The target is an At2g35280-like TPR domain-containing protein from Brassica.

Target sequence: MEFFPLLELPVEIQAIVVERAARNSIQDLYGLKASSRSMKALAERRGVYHFLDVLSVPWGLNMPSELLKACYDEGNPSTLYIKGVQFFYSLDLHEEGLSLMKRAADAGYERAVYTHAMTRAI

Starting minibinder sequence: GLKERLRKETGLSEDELDKFIDKLERKIEKRFGSEGARKLFKNSDIFLDILLAFIFTNKHPDFFQ

Predicted complex (target, then binder):
């Protein structure tokens, strides 16, 4: 932190750093969250929920269900993906499952790009 | 397939993971028949994500309603 004056950057750049940390790992996000009050406030913005990868197990399996729902409500691609997989393969909701997987793939979630393509091929 | 990888990635005990795998295999065979199940299980990446979705459903049932 002392070698990188993060707090001197424009707030919109600070927000991008927080979003990248959330996309990268929950540990990186919590590290920023603990580093200052302003970073904590940025890390707790609902826009950050879009970028959390809930398939960062075991953390994603054990996260509060309310947080999982909040991520989904923010259009989080990993939550769209995992719901789509369950709908298609276990609940026999094929159209709904494919739609969710496609939305996650269109948002750039790599697992969704692969699984959606393979699911359509079967 | 990749049972050791699944233990590492899920944080589940071997016993818990065996129970989820058994339940999932029965559901998939019931829904897709033996041939469909074989095709799905050949692709370990998709099988992993199907299993993860199943485990997520048991941990977060309201989310998947």
């Amino acid at each position: 932190m002392e070698f990188f004056p993060l707090l001197e950057l424009p707030v919109e750049i600070q927000a991008i750093v927080v979003e990248r940390a959330a996309r990268n790992s929950i540990q990186d996000l919590y590290g920023l969250k603990a580093s200052s009050r302003s970073m904590k406030a940025l890390a707790e913005r609902r826009g950050v929920y879009h970028f959390l990868d809930v398939l960062s197990v075991p953390w994603g399996l054990n996260m509060p269900s309310e947080l999982l729902k909040a991520c989904y409500d923010e259009g989080n691609p990993s939550t769209l993906y995992i719901k789509g997989v369950q709908f298609f393969y276990s609940l026999d909701l094929h159209e709904e499952g494919l739609s969710l997987m496609k939305r996650a793939a269109d948002a750039g979630y790599e697992r969704a790009v692969y699984t959606h393509a393979m699911t359509r091929a079967i | 397939g990749l049972k050791e990888r699944l233990r590492k990635e899920t944080g589940l005990s071997e016993d818990e993971l065996d129970k989820f795998i058994d339940k999932l295999e029965r559901k998939i065979e019931k829904r897709f028949g033996s041939e469909g199940a074989r095709k799905l299980f050949k692709n370990s990446d998709i099988f992993l994500d199907i299993l993860l979705a199943f485990i997520f459903t048991n941990k977060h049932p309201d989310f998947f309603q």

All structures and binding outcomes here are computed predictions, not measurements.

## Step 1: Positions 43, 50, 63

Does changing asparagine 43 to tryptophan, isoleucine 50 to tryptophan and phenylalanine 63 to tyrosine make this a weaker binder?

Prediction: Yes, far weaker, so the starting design remains the baseline. Originally, Asn43 hydrogen-bonds to target Tyr114, Ile50 rests against target Tyr89, and Phe63 nestles among target Leu68, Lys69, Tyr72 and Lys83. The variant cannot be placed reliably, so crowding by the larger side chains is only a guess.

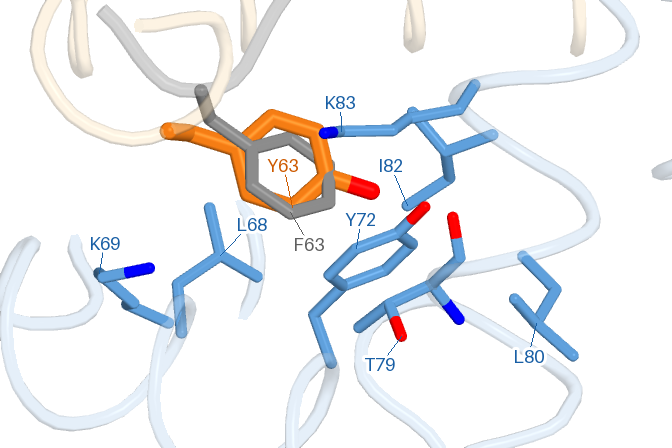
Phenylalanine 63 (old, gray) to tyrosine (new, orange), with target residues including Leu68 and Tyr72 in blue. Here and below, any dashes link polar atoms that lie close in one sampled model; the discussion ignores those that don't recur across predictions.

## Step 2: Positions 28, 46, 56

True or false: changing isoleucine 28 to leucine, isoleucine 46 to threonine and phenylalanine 56 to tryptophan would favor binding.

Prediction: False; binding is about the same, and the baseline stays. Leu28 still meets target Tyr89. Thr46 trades packing against target Tyr114 and Met118 for a hydrogen bond to Thr115. Trp56 keeps target Leu55 and Ile82 and reaches Leu68, but leaves Val54, Gly60 and Leu61. Gains and losses may cancel.

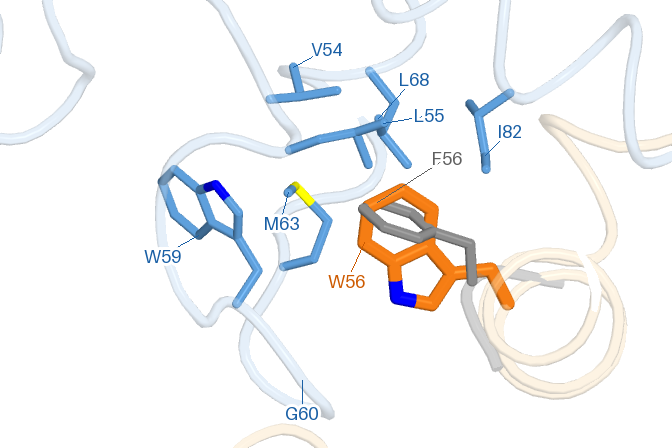
Phenylalanine 56 to tryptophan, with target Leu55, Leu68 and Ile82.

## Step 3: Positions 9, 15, 35

If we change glutamate 9 to glutamine, aspartate 15 to lysine and glutamate 35 to lysine, do we lose affinity?

Prediction: No, we gain a great deal, and this becomes the baseline. In the binder's first helix, Glu9 only grazes the target, whereas Gln9 hydrogen-bonds to the backbone of target Leu55. An amide can donate such a bond, while a carboxylate cannot. Positions 15 and 35 make no lasting contact, but the shift toward positive charge may also contribute.

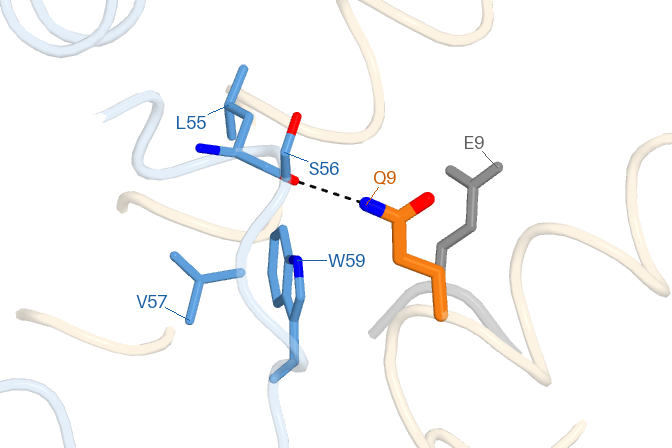
Glutamate 9 to glutamine, with target Leu55 and Val57.

## Step 4: Positions 9, 53

What's the verdict on glutamine 9 to tyrosine with alanine 53 to methionine?

Prediction: Unfavorable, with much weaker binding; neither is kept. Tyr9 lies against target Val57 instead of bonding to Leu55. In the binder's fourth helix, Ala53 fits against target Tyr81, Ile82 and Val85. Methionine leaves Tyr81 and extends to target Gln86 and Ser90, perhaps for lack of room.

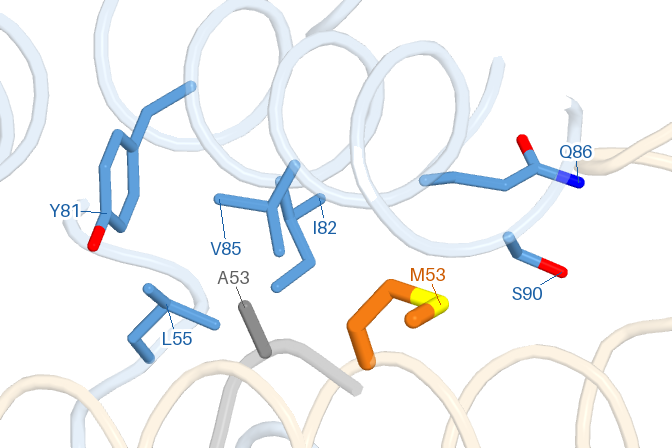
Alanine 53 to methionine, with target Tyr81, Ile82 and Val85.

## Step 5: Positions 9, 49, 57

Does changing glutamine 9 to asparagine, aspartate 49 to glycine and threonine 57 to isoleucine weaken binding?

Prediction: Yes, it is weaker, and the baseline stands. Asn9 bonds backbone to backbone with target Trp59, giving up Leu55, while Ile57 keeps threonine's partners. Gly49 loses the salt bridge to target Arg111 and may also loosen its own helix.

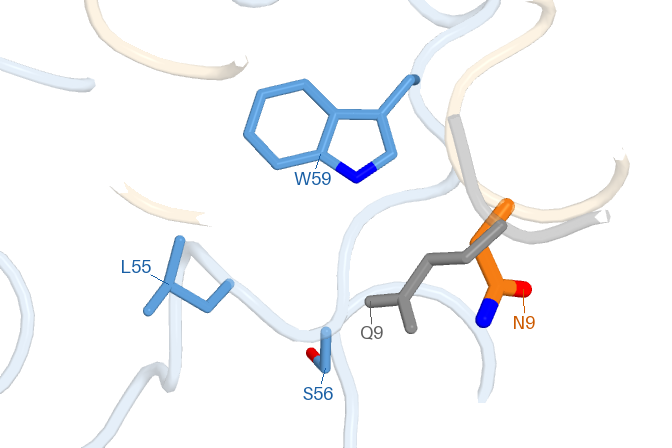
Glutamine 9 to asparagine, with target Leu55 and Trp59.

## Step 6: Positions 9, 32

True or false: relative to the baseline, glutamine 9 to leucine with phenylalanine 32 to valine would favor binding.

Prediction: False; it strongly disfavors binding and is dropped. Leu9 touches target Val57, but its side chain cannot hydrogen-bond. In the binder's second helix, Phe32 spans target Phe88, Tyr89 and Ile122, whereas the smaller valine reaches only Ile122. Either loss could matter.

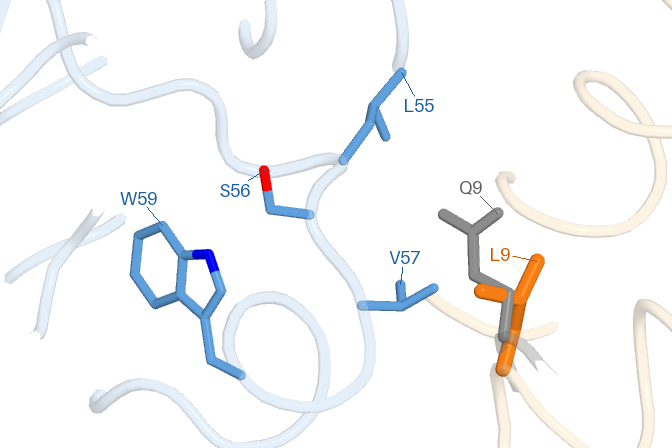
Glutamine 9 to leucine, with target Leu55 and Val57.

## Step 7: Positions 10, 49, 64

If we change threonine 10 to methionine, aspartate 49 to threonine and phenylalanine 64 to proline, do we lose affinity?

Prediction: Yes, affinity falls sharply, so the baseline stays. Met10 reaches target Leu61, and Thr49 hydrogen-bonds to target Tyr81 and Arg111, but the salt bridge is gone. Pro64 keeps target Lys83 while exchanging Ile82 and Gln86 for Tyr72. The new contacts apparently cannot replace a charge pair and an aromatic ring.

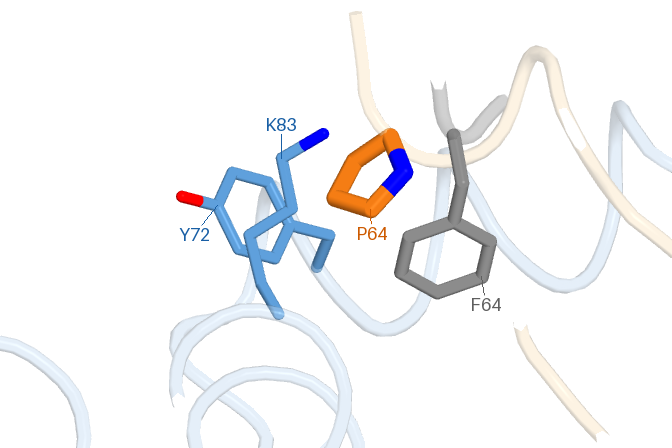
Phenylalanine 64 to proline, with target Tyr72 and Lys83 and the old binder overlaid on the new pose.

## Step 8: Positions 27, 57

What's the verdict on lysine 27 to arginine with threonine 57 to serine?

Prediction: Favorable: binding improves, and both substitutions join the baseline. Like lysine, Arg27 pairs with target Asp92 and bonds to the backbone of Ser90. It also bonds to the backbone of target Tyr89 and leans on Ser90. Ser57 keeps target Gln86 but leaves Ile82. Arginine's extra hydrogen-bond donors plausibly help, though neither substitution is tested alone.

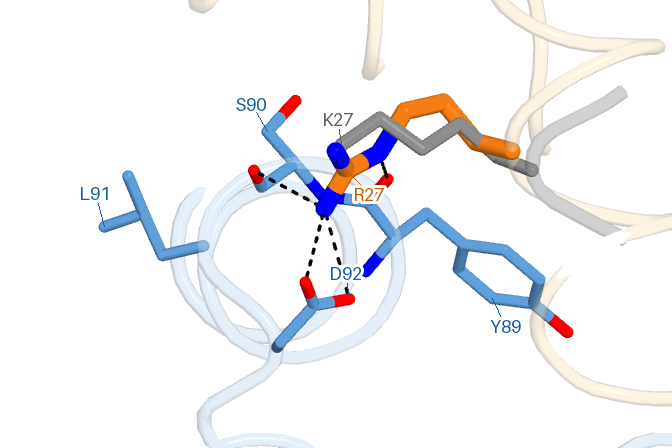
Lysine 27 to arginine, with target Tyr89, Ser90 and Asp92.

## Step 9: Positions 10, 24, 39

Does changing threonine 10 to isoleucine, leucine 24 to phenylalanine and lysine 39 to methionine make a weaker binder?

Prediction: Yes, much weaker; none is kept. In the baseline, Thr10 now touches target Leu61, and Leu24 meets target Tyr89. Ile10 loses its contact and Phe24 only brushes its partner, suggesting a poorer fit despite the added hydrophobic surface. Position 39 remains peripheral.

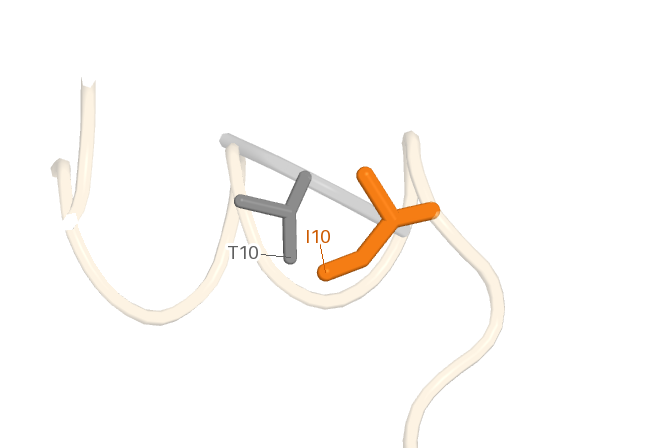
Threonine 10 to isoleucine, with the old binder overlaid on the new pose and no target residue near enough to draw.

## Step 10: Positions 27, 31, 64

True or false: changing arginine 27 to lysine, arginine 31 to proline and phenylalanine 64 to lysine would favor binding.

Prediction: False; binding is far weaker, and the baseline holds. Lys27 loses the bond to target Tyr89's backbone. Pro31 gives up target Phe88 and a hydrogen bond to His94, and may distort the binder's second helix. Lys64 abandons the phenylalanine's seat on target Ile82, Lys83 and Gln86.

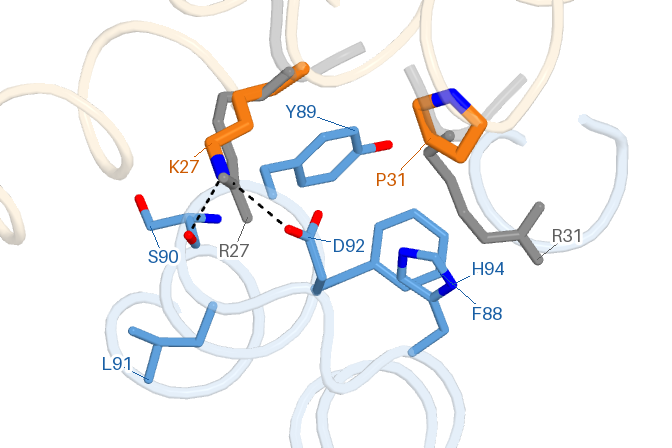
Arginine 27 to lysine and arginine 31 to proline, with target Tyr89, Asp92 and His94.

## Step 11: Positions 30, 60

If we change lysine 30 to arginine and histidine 60 to tryptophan, do we lose affinity?

Prediction: Yes, a great deal, so both are dropped. Position 30 has little contact either way. In the binder's tail, His60 hydrogen-bonds to the backbone of target Leu61 and sits against Met63 and Leu68. Trp60 merely rests on target Gly60 and Leu61, making it the likelier cause.

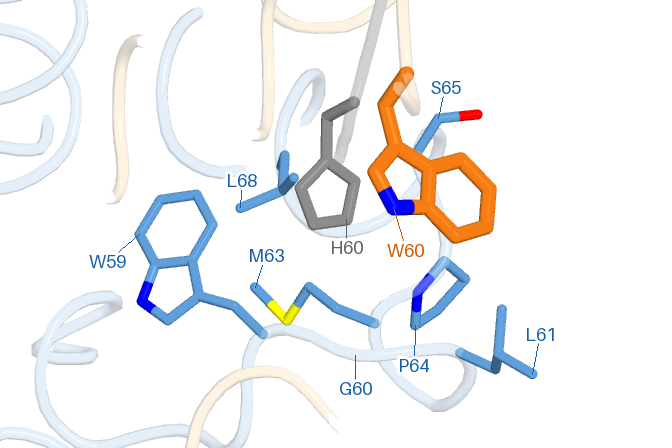
Histidine 60 to tryptophan, with target Leu61, Met63 and Leu68.

## Step 12: Positions 56, 60

What's the verdict on phenylalanine 56 to glutamine with histidine 60 to serine?

Prediction: Unfavorable, with far weaker binding; the baseline stays. Phe56 fills a hydrophobic patch formed by target Val54, Leu55, Gly60, Leu61 and Ile82, of which polar glutamine keeps only Leu61. Ser60 has no stable partner. The binder shifts, probably because both rings help anchor it.

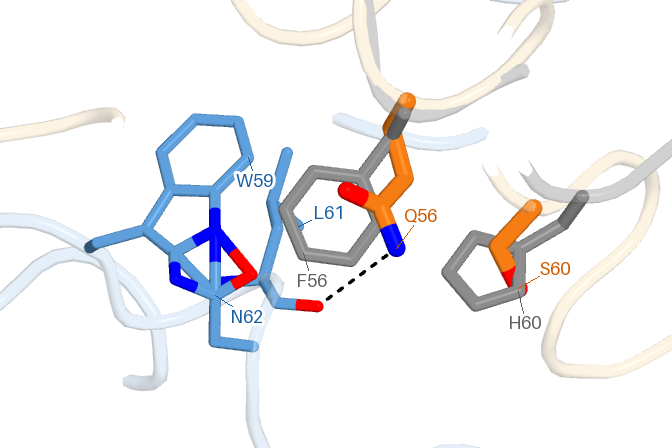
Phenylalanine 56 to glutamine and histidine 60 to serine, with target Trp59, Leu61 and Asn62 and the old binder overlaid on the new pose.

## Step 13: Positions 28, 32, 63

Does changing isoleucine 28 to methionine, phenylalanine 32 to histidine and phenylalanine 63 to valine weaken binding?

Prediction: No, binding is about the same, and the baseline is retained. Met28 still touches target Tyr89. His32 keeps phenylalanine's partners and adds a hydrogen bond to that tyrosine, suggesting that another flat ring can serve. Val63 keeps target Leu68 and Lys69, trading Tyr72 and Lys83 for Ser65.

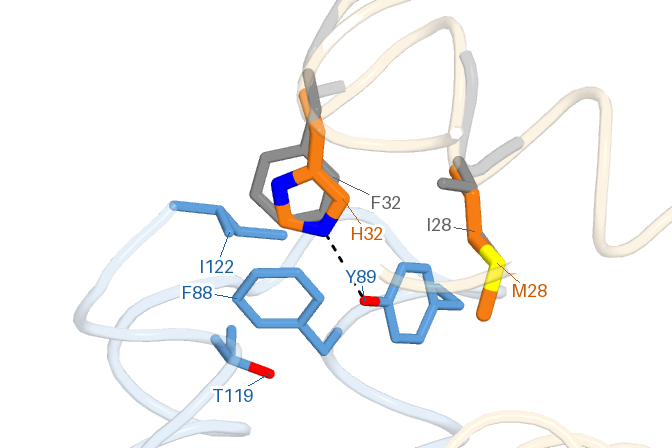
Phenylalanine 32 to histidine and isoleucine 28 to methionine, with target Phe88, Tyr89 and Ile122.

## Step 14: Positions 43, 51

True or false: asparagine 43 to histidine with leucine 51 to alanine would favor binding.

Prediction: False; binding is essentially unaffected, and neither is adopted. Binder loop position 43 touches target Met118 either way, and position 51 has no regular partner. Gln9 loses its bond to target Leu55, so that bond may not be indispensable.

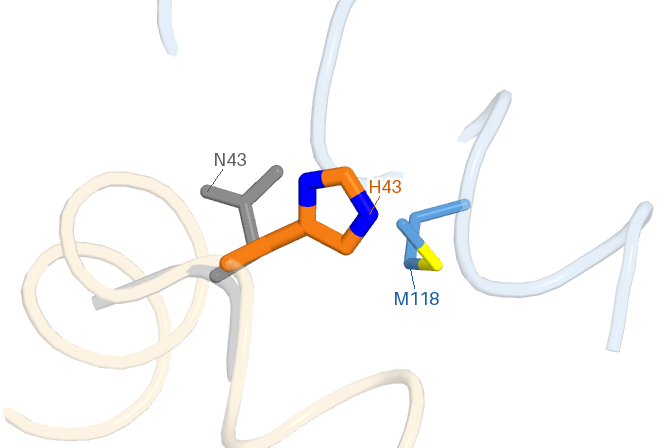
Asparagine 43 to histidine, with target Met118.

## Step 15: Positions 27, 31

If we change arginine 27 to tryptophan and arginine 31 to lysine, do we lose affinity?

Prediction: Yes, it drops steeply, and the baseline stands. Trp27 lies against target Tyr89 and Ser90 without arginine's hydrogen bonds or salt bridge. Lys31 takes over target Asp92 but leaves Phe88 and His94. Binder Leu24 and Ile28 also lose target Tyr89, suggesting that the arginines help seat this helix.

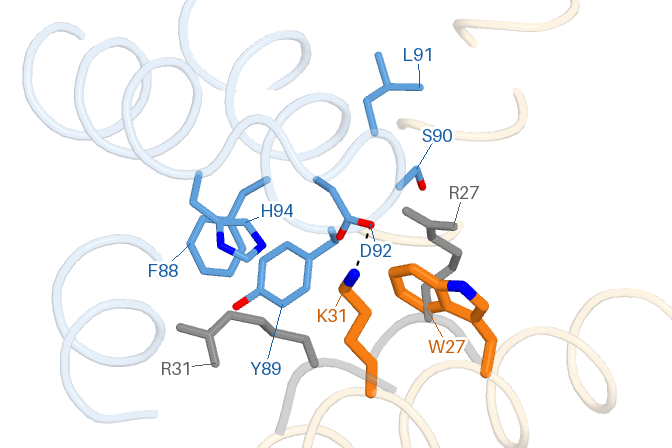
Arginine 27 to tryptophan and arginine 31 to lysine, with target Tyr89, Asp92 and His94.

## Step 16: Positions 10, 60

What's the verdict on threonine 10 to phenylalanine with histidine 60 to valine?

Prediction: Unfavorable, with much weaker binding; neither is kept. Both old residues contact target Leu61, and neither replacement finds a lasting partner. Valine's short, nonpolar side chain cannot reproduce histidine's hydrogen bond, which may explain part of the loss.

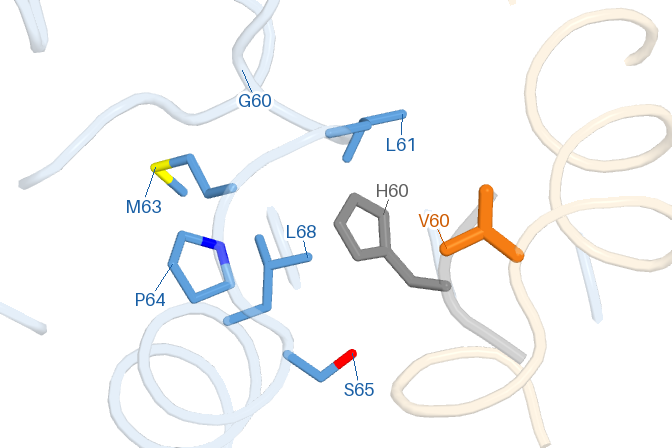
Histidine 60 to valine, with target Leu61, Met63 and Leu68.

## The overall best design

The design from step 8 is predicted to bind far better than the start. It carries glutamate 9 to glutamine, aspartate 15 to lysine, lysine 27 to arginine, glutamate 35 to lysine and threonine 57 to serine, and its interface is modelled with confidence.

Final sequence: GLKERLRKQTGLSEKELDKFIDKLERRIEKRFGSKGARKLFKNSDIFLDILLAFIFSNKHPDFFQ

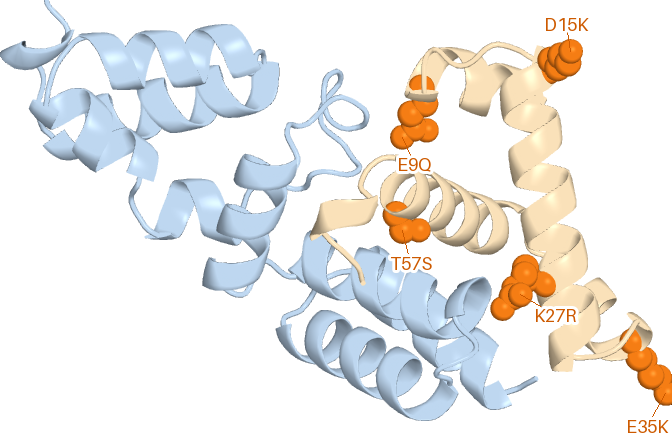
The final complex, with the target pale blue, the binder pale orange and the substituted side chains as orange spheres.

## What this target wants

Because substitutions come in groups, each position's preference is an inference. Around target Tyr89, the predictions favor aliphatic side chains at binder positions 24 and 28, a flat ring at 32, and arginines at 27 and 31 to engage target Asp92, His94 and the nearby backbone.

Along the target loop holding Leu55 and Leu61, they favor a binder with glutamine at 9, threonine at 10, an aromatic ring at 56 and histidine at 60. Against the target's helices, they favor a small residue at binder position 53, phenylalanine at 64, and aspartate at 49 opposite target Arg111.

Binder positions 28, 46 and 51 appear tolerant of the substitutions tried. The predictions argue against large hydrophobic replacements at 9, 10, 27 or 53, proline or glycine within the contacting helices, and giving up His60.